Biochemist: A lone tryptophan sits in the mostly helical site on this target, a tetratricopeptide repeat protein from Bacillales.

The target is: MKRLQQAIDMRREGDIAESTALLESIEEKDGRIYFECAWNYSILANARQAIDNYKQAIEQGLPKDLLKKAYMDLACNYFELHQYKQAERILDKGICEFGDSEAFRAMATIADYKLGKPKHAIVDLMQLLLDPKPSKEIAKYKTELMHYVQR

The starting minibinder, two helices joined by a loop, is: DLEERLIRILEEFIDRLERLVVRRRAEARERFRRRERSGSGSGDDPDDGDDFFDGLAALAREAAEEFAELLR

Computed backbone of the complex, before any changes:
Amino acid sequence: MKRLQQAIDMRREGDIAESTALLESIEEKDGRIYFECAWNYSILANARQAIDNYKQAIEQGLPKDLLKKAYMDLACNYFELHQYKQAERILDKGICEFGDSEAFRAMATIADYKLGKPKHAIVDLMQLLLDPKPSKEIAKYKTELMHYVQR
Amino acid sequence: DLEERLIRILEEFIDRLERLVVRRRAEARERFRRRERSGSGSGDDPDDGDDFFDGLAALAREAAEEFAELLR
């Protein structure tokens, strides 16, 4: 508790490396501590460590608002390492858990494209026009695009 | 031909998205570099991401509308 707040204060003052070292020294880490450590590593451009700590934070549990941020930043760090399949999996979880998040769909488009699935990326984006109530005209185009993708 | 046009729209959208992601992260890191040098106490945590999420959503809707217009 006190050491977590101290680490946050250090980060706010620009002592990112010192903040990270303090967080790493905490023996009984919970999801929040892992989240703050991962965020520090993301700022430091250490994508490997950011990923490892975000995965631990998610496994230990996070409140919904932090979980949303963790999924997004985790995906961004996977992108930095060109780990597009891993990014896709986390972004799919974000779409499922935060069903109204067009931002996760946008980021998943990057992953689909990089994985050689441009037709699927187009269909996924077209689905944004279908939420929450697709017009019959838009739904018609979705069917045509699905046939296009299947070829 | 239609496929090429759809892919071109997608690739332009991907490029804009990637630039948004890169710019956001670079700005966050530069903000902390300035604070480290100056020791500023006015800093908040890195951007909370609401504007970033909104920017991603706006670009995605724009691309989707371009696809729909092309298919009409």

Structural biologist: Nothing here is measured: structures are predicted, and each effect is judged from a model's interface score. Each trial mutates the running best binder and is compared with it.

Biochemist: What does E36R do?

Structural biologist: The ranking is essentially unchanged. Late in the first helix, Glu36 only grazes the target's Gly14, while arginine rests against it. That extra contact apparently adds little, and the starting design stays.

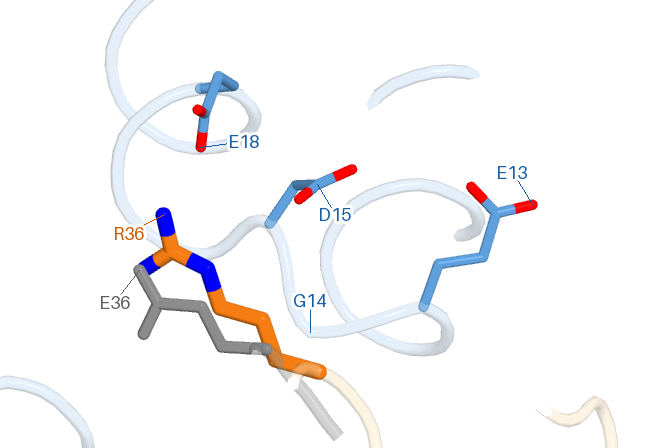
E36R near the target's Glu13, Gly14, Asp15 and Glu18, with the old side chain gray, the new one orange and target residues blue. These views use one predicted model apiece and draw its polar contacts as dashes; the discussion ignores those that don't recur across predictions.

Biochemist: And R35A with F53L?

Structural biologist: They come out about level and are not kept. Position 35 hardly reaches the target either way. In the second helix, Phe53 lies against the target's Lys68, Met72, Ala103 and Phe104, whereas leucine finds no lasting partner. New contacts from the binder's Leu56 and Phe67 may compensate.

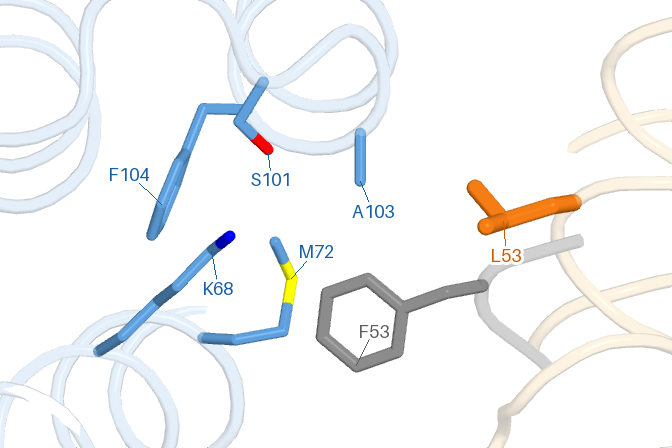
F53L beside the target's Lys68, Met72, Ala103 and Phe104.

Biochemist: What about A64G?

Structural biologist: It is expected to hurt. Ala64, in the second helix, touches the target's Leu129. Glycine loses that contact, and the binder shifts. Removing the methyl group probably costs both packing and helix stability.

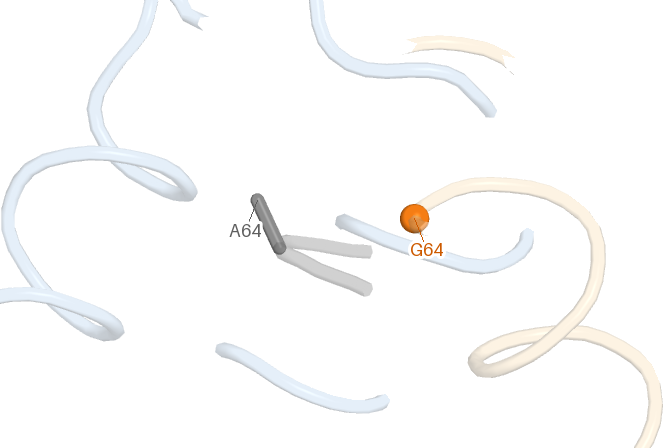
A64G, with the old binder laid onto the new pose and no target residue close enough to draw.

Biochemist: How do I14Y and D47M fare?

Structural biologist: They rank far worse, with no reliable binding pose. Ile14, in the first helix, fits against the target's Thr109, Ile110 and Tyr113, while the loop's Asp47 only brushes the target's tryptophan, Trp39. Tyrosine may be too bulky for that snug patch, but neither mutation is tested alone.

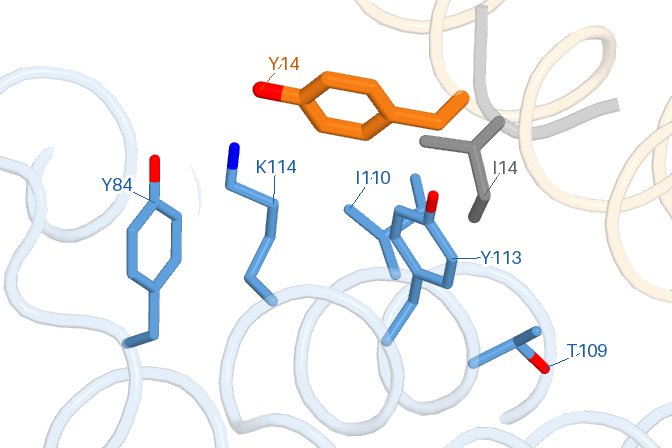
I14Y among the target's Thr109, Ile110, Tyr113 and Lys114.

Biochemist: What happens with E18Q and L56S?

Structural biologist: Predicted affinity decreases. The binder's Glu18 trades a salt bridge to the target's Lys114 for a hydrogen bond. Leu56 covers the target's Met72, Ala103 and Met107, but small, polar serine reaches only Ala103, and the pose moves. Either loss could matter.

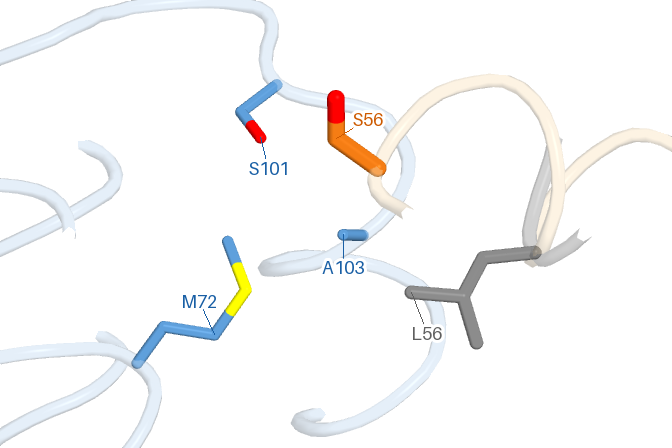
L56S near the target's Met72 and Ala103, with the old binder laid onto the new pose.

Biochemist: And F13K with A57M?

Structural biologist: That pair is inferior by the score. The binder's Phe13 sits on the target's Ala106, Thr109 and Leu125, a largely nonpolar surface ill suited to a charge, and lysine makes no stable contact. Methionine at 57 also loses alanine's contact with the target's Glu102, so the blame may be shared.

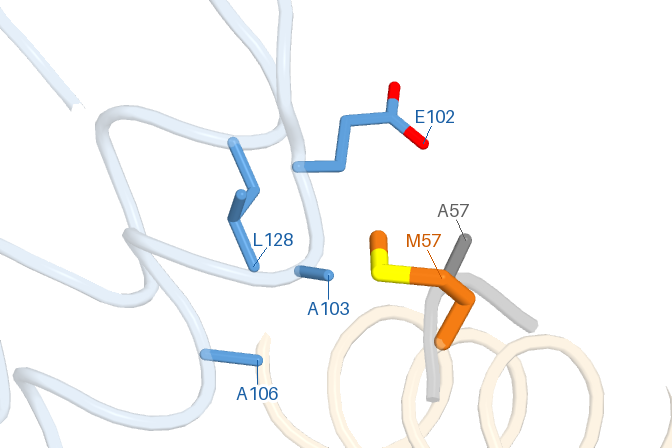
A57M beside the target's Glu102, Ala103 and Ala106.

Biochemist: What do F32Y and E65A do?

Structural biologist: They are predicted to boost binding, and join the running best. In the first helix, Tyr32 meets the target's Arg11, Ile16 and Ile43 just as phenylalanine does. Position 65 skims the target's Leu129 before and after. The contacts don't explain the gain or say which mutation earns it.

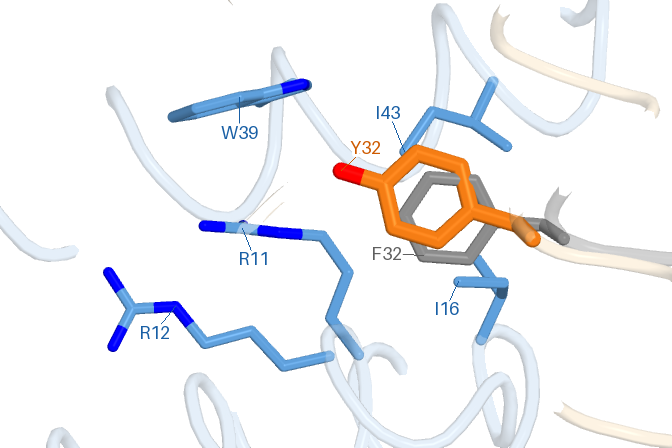
F32Y beside the target's Arg11, Ile16 and Ile43.

Biochemist: How about L10I with E11L?

Structural biologist: The design ranks worse. Leu10, in the first helix, touches the target's Pro118, Ala121 and Ile122; isoleucine keeps only Ile122 and adds Leu125. Leucine at 11 still leans on the target's Tyr113 but cannot make glutamate's hydrogen bond. Both shape and polarity may count here.

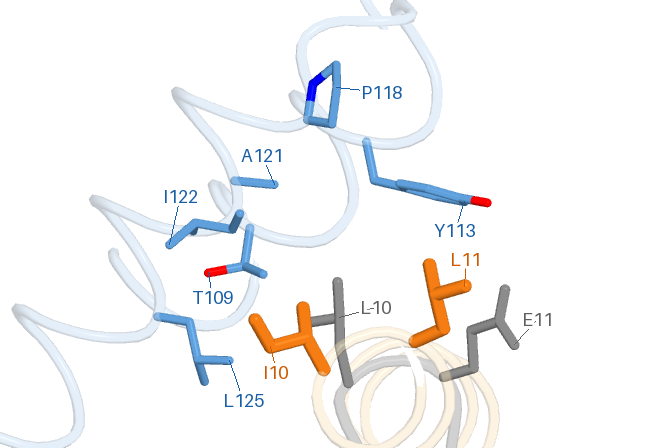
L10I and E11L near the target's Tyr113, Pro118, Ala121, Ile122 and Leu125.

Biochemist: What does D45K do?

Structural biologist: It is predicted to diminish binding. In the running best, the loop's Asp45 forms salt bridges with the target's Arg11 and Arg12 and touches Trp39. Lysine holds none of these, plausibly because the arginines repel it.

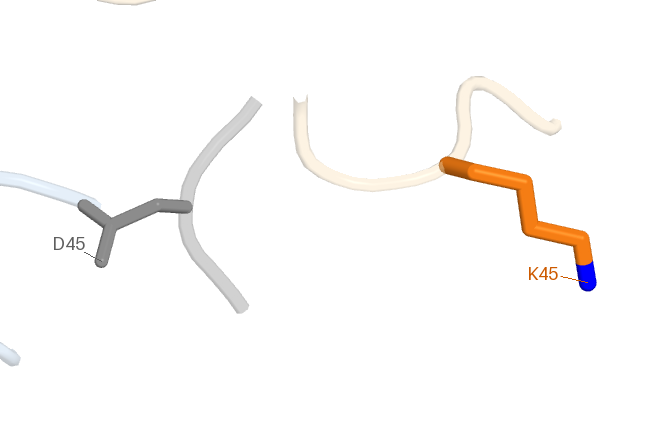
D45K, with the old binder laid onto the new pose and no target residue near enough to show.

Biochemist: And D45Q?

Structural biologist: It is also expected to hurt. Neutral glutamine only skims the target's Arg11 and Trp39. Since both replacements lose, the negative charge itself seems valuable, and Asp45 stays.

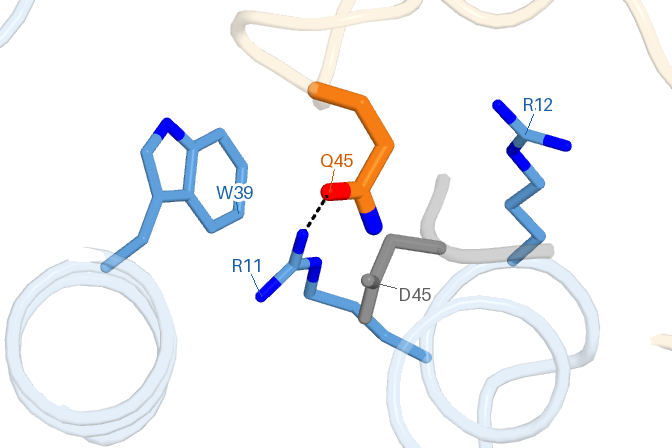
D45Q near the target's Arg11, Arg12 and Trp39, with the old binder laid onto the new pose.

Biochemist: What about I14L with E18P?

Structural biologist: Predicted affinity decreases sharply, and the model cannot place the binder confidently. The original pair grips the target's surface from Thr109 to Lys114. Proline removes the salt bridge and probably disrupts the first helix, so this says little about leucine alone.

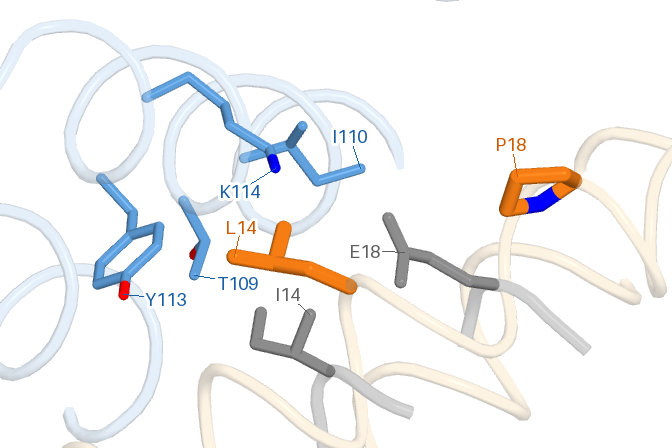
I14L and E18P by the target's Thr109, Ile110, Tyr113 and Lys114.

Biochemist: How do Y32D and F67R fare?

Structural biologist: They are far inferior by the score, with no trustworthy pose. Tyr32 covers the target's Ile16 and Ile43, and Phe67, late in the second helix, covers its Ile122, Leu125 and Met126. Both mutations swap a ring for a charge on a greasy surface, and either could be responsible.

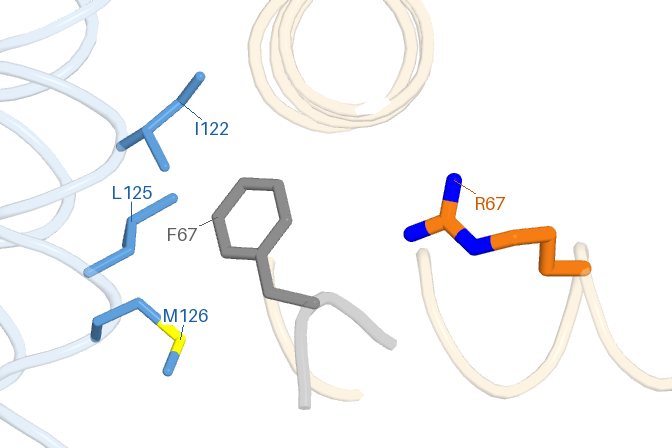
F67R by the target's Ile122, Leu125 and Met126, with the variant laid onto the earlier design's pose.

Biochemist: And L10M with L56P?

Structural biologist: They are expected to hurt. Met10, like isoleucine, gives up the target's Pro118 and Ala121 and picks up Leu125. Pro56 keeps leucine's partners but may strain the second helix. The pose shifts, and the binder's Glu11, Arg25 and Arg29 each lose a hydrogen bond.

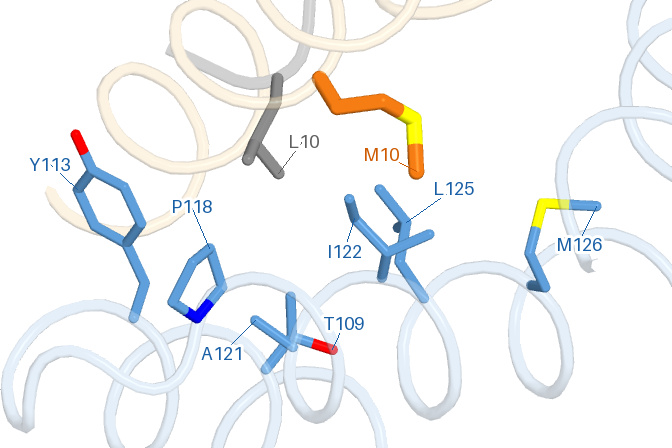
L10M among the target's Pro118, Ala121, Ile122 and Leu125.

Biochemist: What happens with R25Q and F53M?

Structural biologist: The ranking barely moves, so the running best stands. Arg25, in the first helix, bonds to the target's Ser42, Asp73, Asn77 and Glu80. Glutamine keeps only a hydrogen bond to Glu80, but the binder's Arg24 takes over the Asp73 salt bridge, perhaps compensating. Met53 retains most of phenylalanine's contacts.

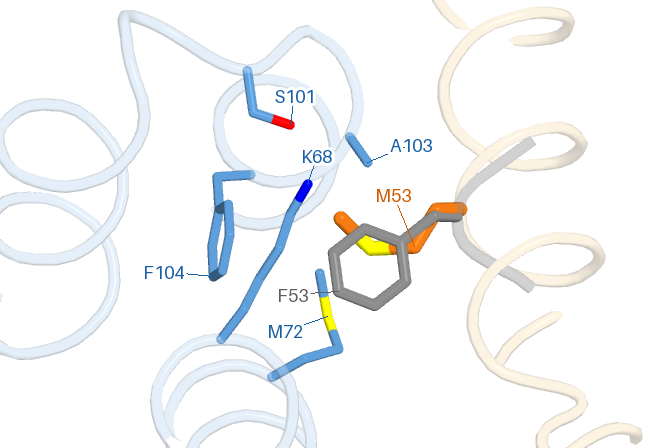
F53M beside the target's Lys68, Met72, Ala103 and Phe104.

Biochemist: What about E36F?

Structural biologist: It ranks worse. In the running best, Glu36 touches the target's Gly14, though it lies near the like-charged Asp15. Phenylalanine removes that repulsion but makes no lasting contact, suggesting that a ring has little to offer this polar loop.

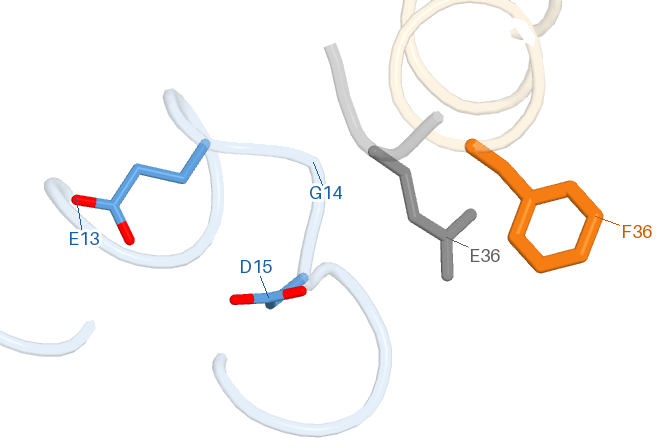
E36F near the target's Glu13, Gly14 and Asp15.

Biochemist: And I7W with A57Y?

Structural biologist: They are predicted to diminish binding greatly. Trp7, early in the first helix, presses on the target's Pro118 and Ile122, where isoleucine only grazes Ile122. Tyr57 adds the target's Ala103 to Glu102. But the binder shifts, and its Asp45 loses the bridge to the target's Arg11. The added bulk may pry it out of place.

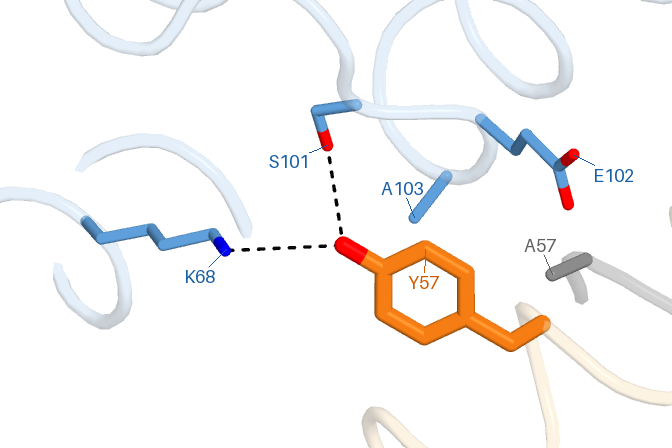
A57Y beside the target's Lys68, Glu102 and Ala103.

Biochemist: How do R29Y and R35E do?

Structural biologist: Predicted affinity decreases. In the first helix, Arg29 hydrogen-bonds to the backbone of the target's Ser42 and Ile43 and pairs with Glu80; tyrosine merely brushes Ile43. Glutamate at 35 loses arginine's hydrogen bond to the backbone of the target's Arg12. Since alanine there is tolerated in an earlier pair, Arg29 is the likelier loss, though that is uncertain.

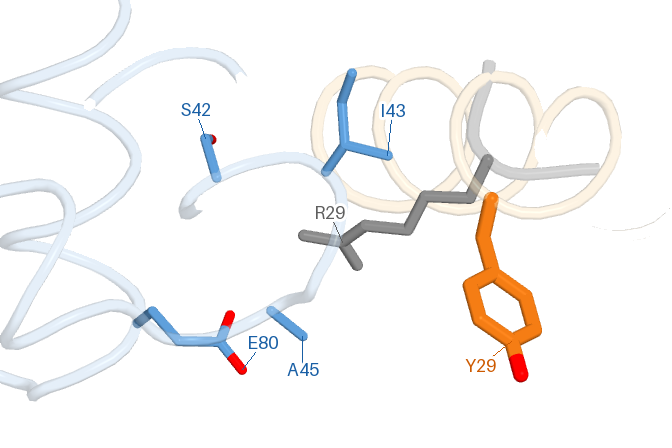
R29Y by the target's Ser42, Ile43, Ala45 and Glu80.

Biochemist: What does E36R do on the current running best?

Structural biologist: It is superior by the score, and is kept. Arginine still touches the target's Gly14 and now forms salt bridges with its Asp15 and Glu18, turning repulsion into attraction. Those bridges are absent in the first trial, where the mutation changes little. Tyr32 and Ala65 may alter the setting, but the contacts don't show how.

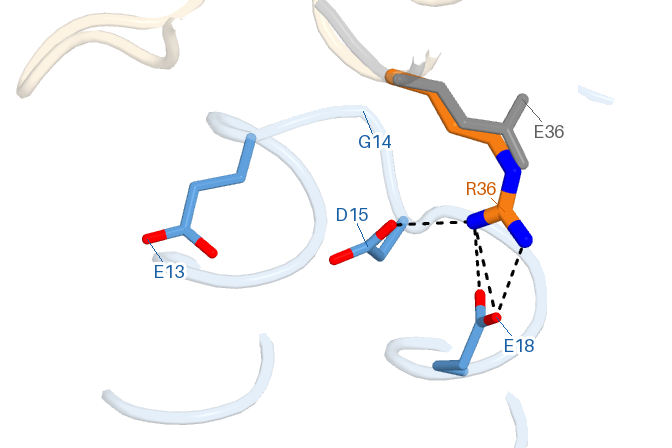
E36R near the target's Glu13, Gly14, Asp15 and Glu18.

Biochemist: And G49D with A64V?

Structural biologist: They are expected to help, and both carry forward. Gly49, early in the second helix, has no steady partner, while aspartate forms a salt bridge with the target's Lys69. Val64 keeps the target's Leu129 and adds Leu125. That fits glycine's poor showing there, but the credit cannot be divided.

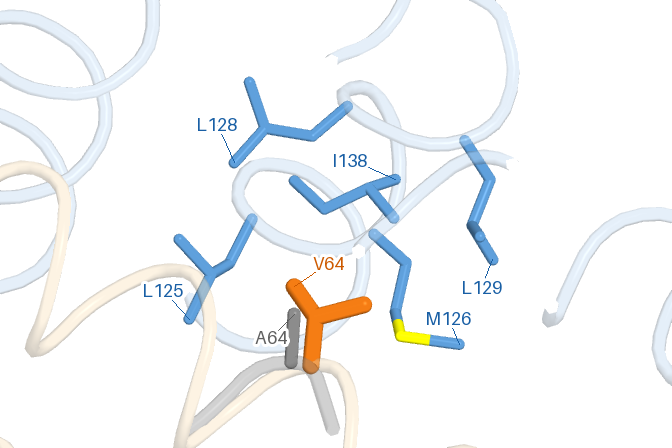
A64V among the target's Leu125, Met126, Leu128 and Leu129.

Biochemist: Which design is best overall?

Structural biologist: The one carrying F32Y, E36R, G49D, A64V and E65A. It ranks far better than the start, with a confidently predicted interface.

Its sequence is: DLEERLIRILEEFIDRLERLVVRRRAEARERYRRRRRSGSGSGDDPDDDDDFFDGLAALAREAVAEFAELLR

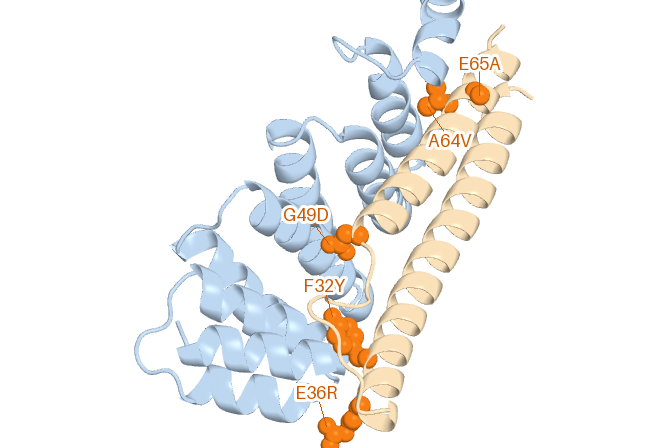
The final complex, with the target pale blue, the binder pale orange and side chains that differ from the start as orange spheres.

Biochemist: So what does this target want from a binder?

Structural biologist: The predictions favor a well-fitted nonpolar face: the binder's Leu10, Phe13, Ile14, Leu56, Val64 and Phe67 against the target's helices from Ala103 to Leu129, plus an aromatic ring at 32 over the target's Ile16 and Ile43. Position 53 appears more forgiving among nonpolar residues.

Around that face they favor matched charges. The binder's Glu18, Asp45 and Asp49 meet the target's Lys114, arginine pair and Lys69, respectively. The binder's Arg29 meets the target's Glu80, and its Arg36 meets the target's Asp15 and Glu18.

They disfavor losing the charge at 45, or placing glycine at 64 or phenylalanine at 36. With less certainty, because those mutations come in pairs, they also disfavor charges on the nonpolar face, proline within the helices, and large rings at 7, 14 or 57.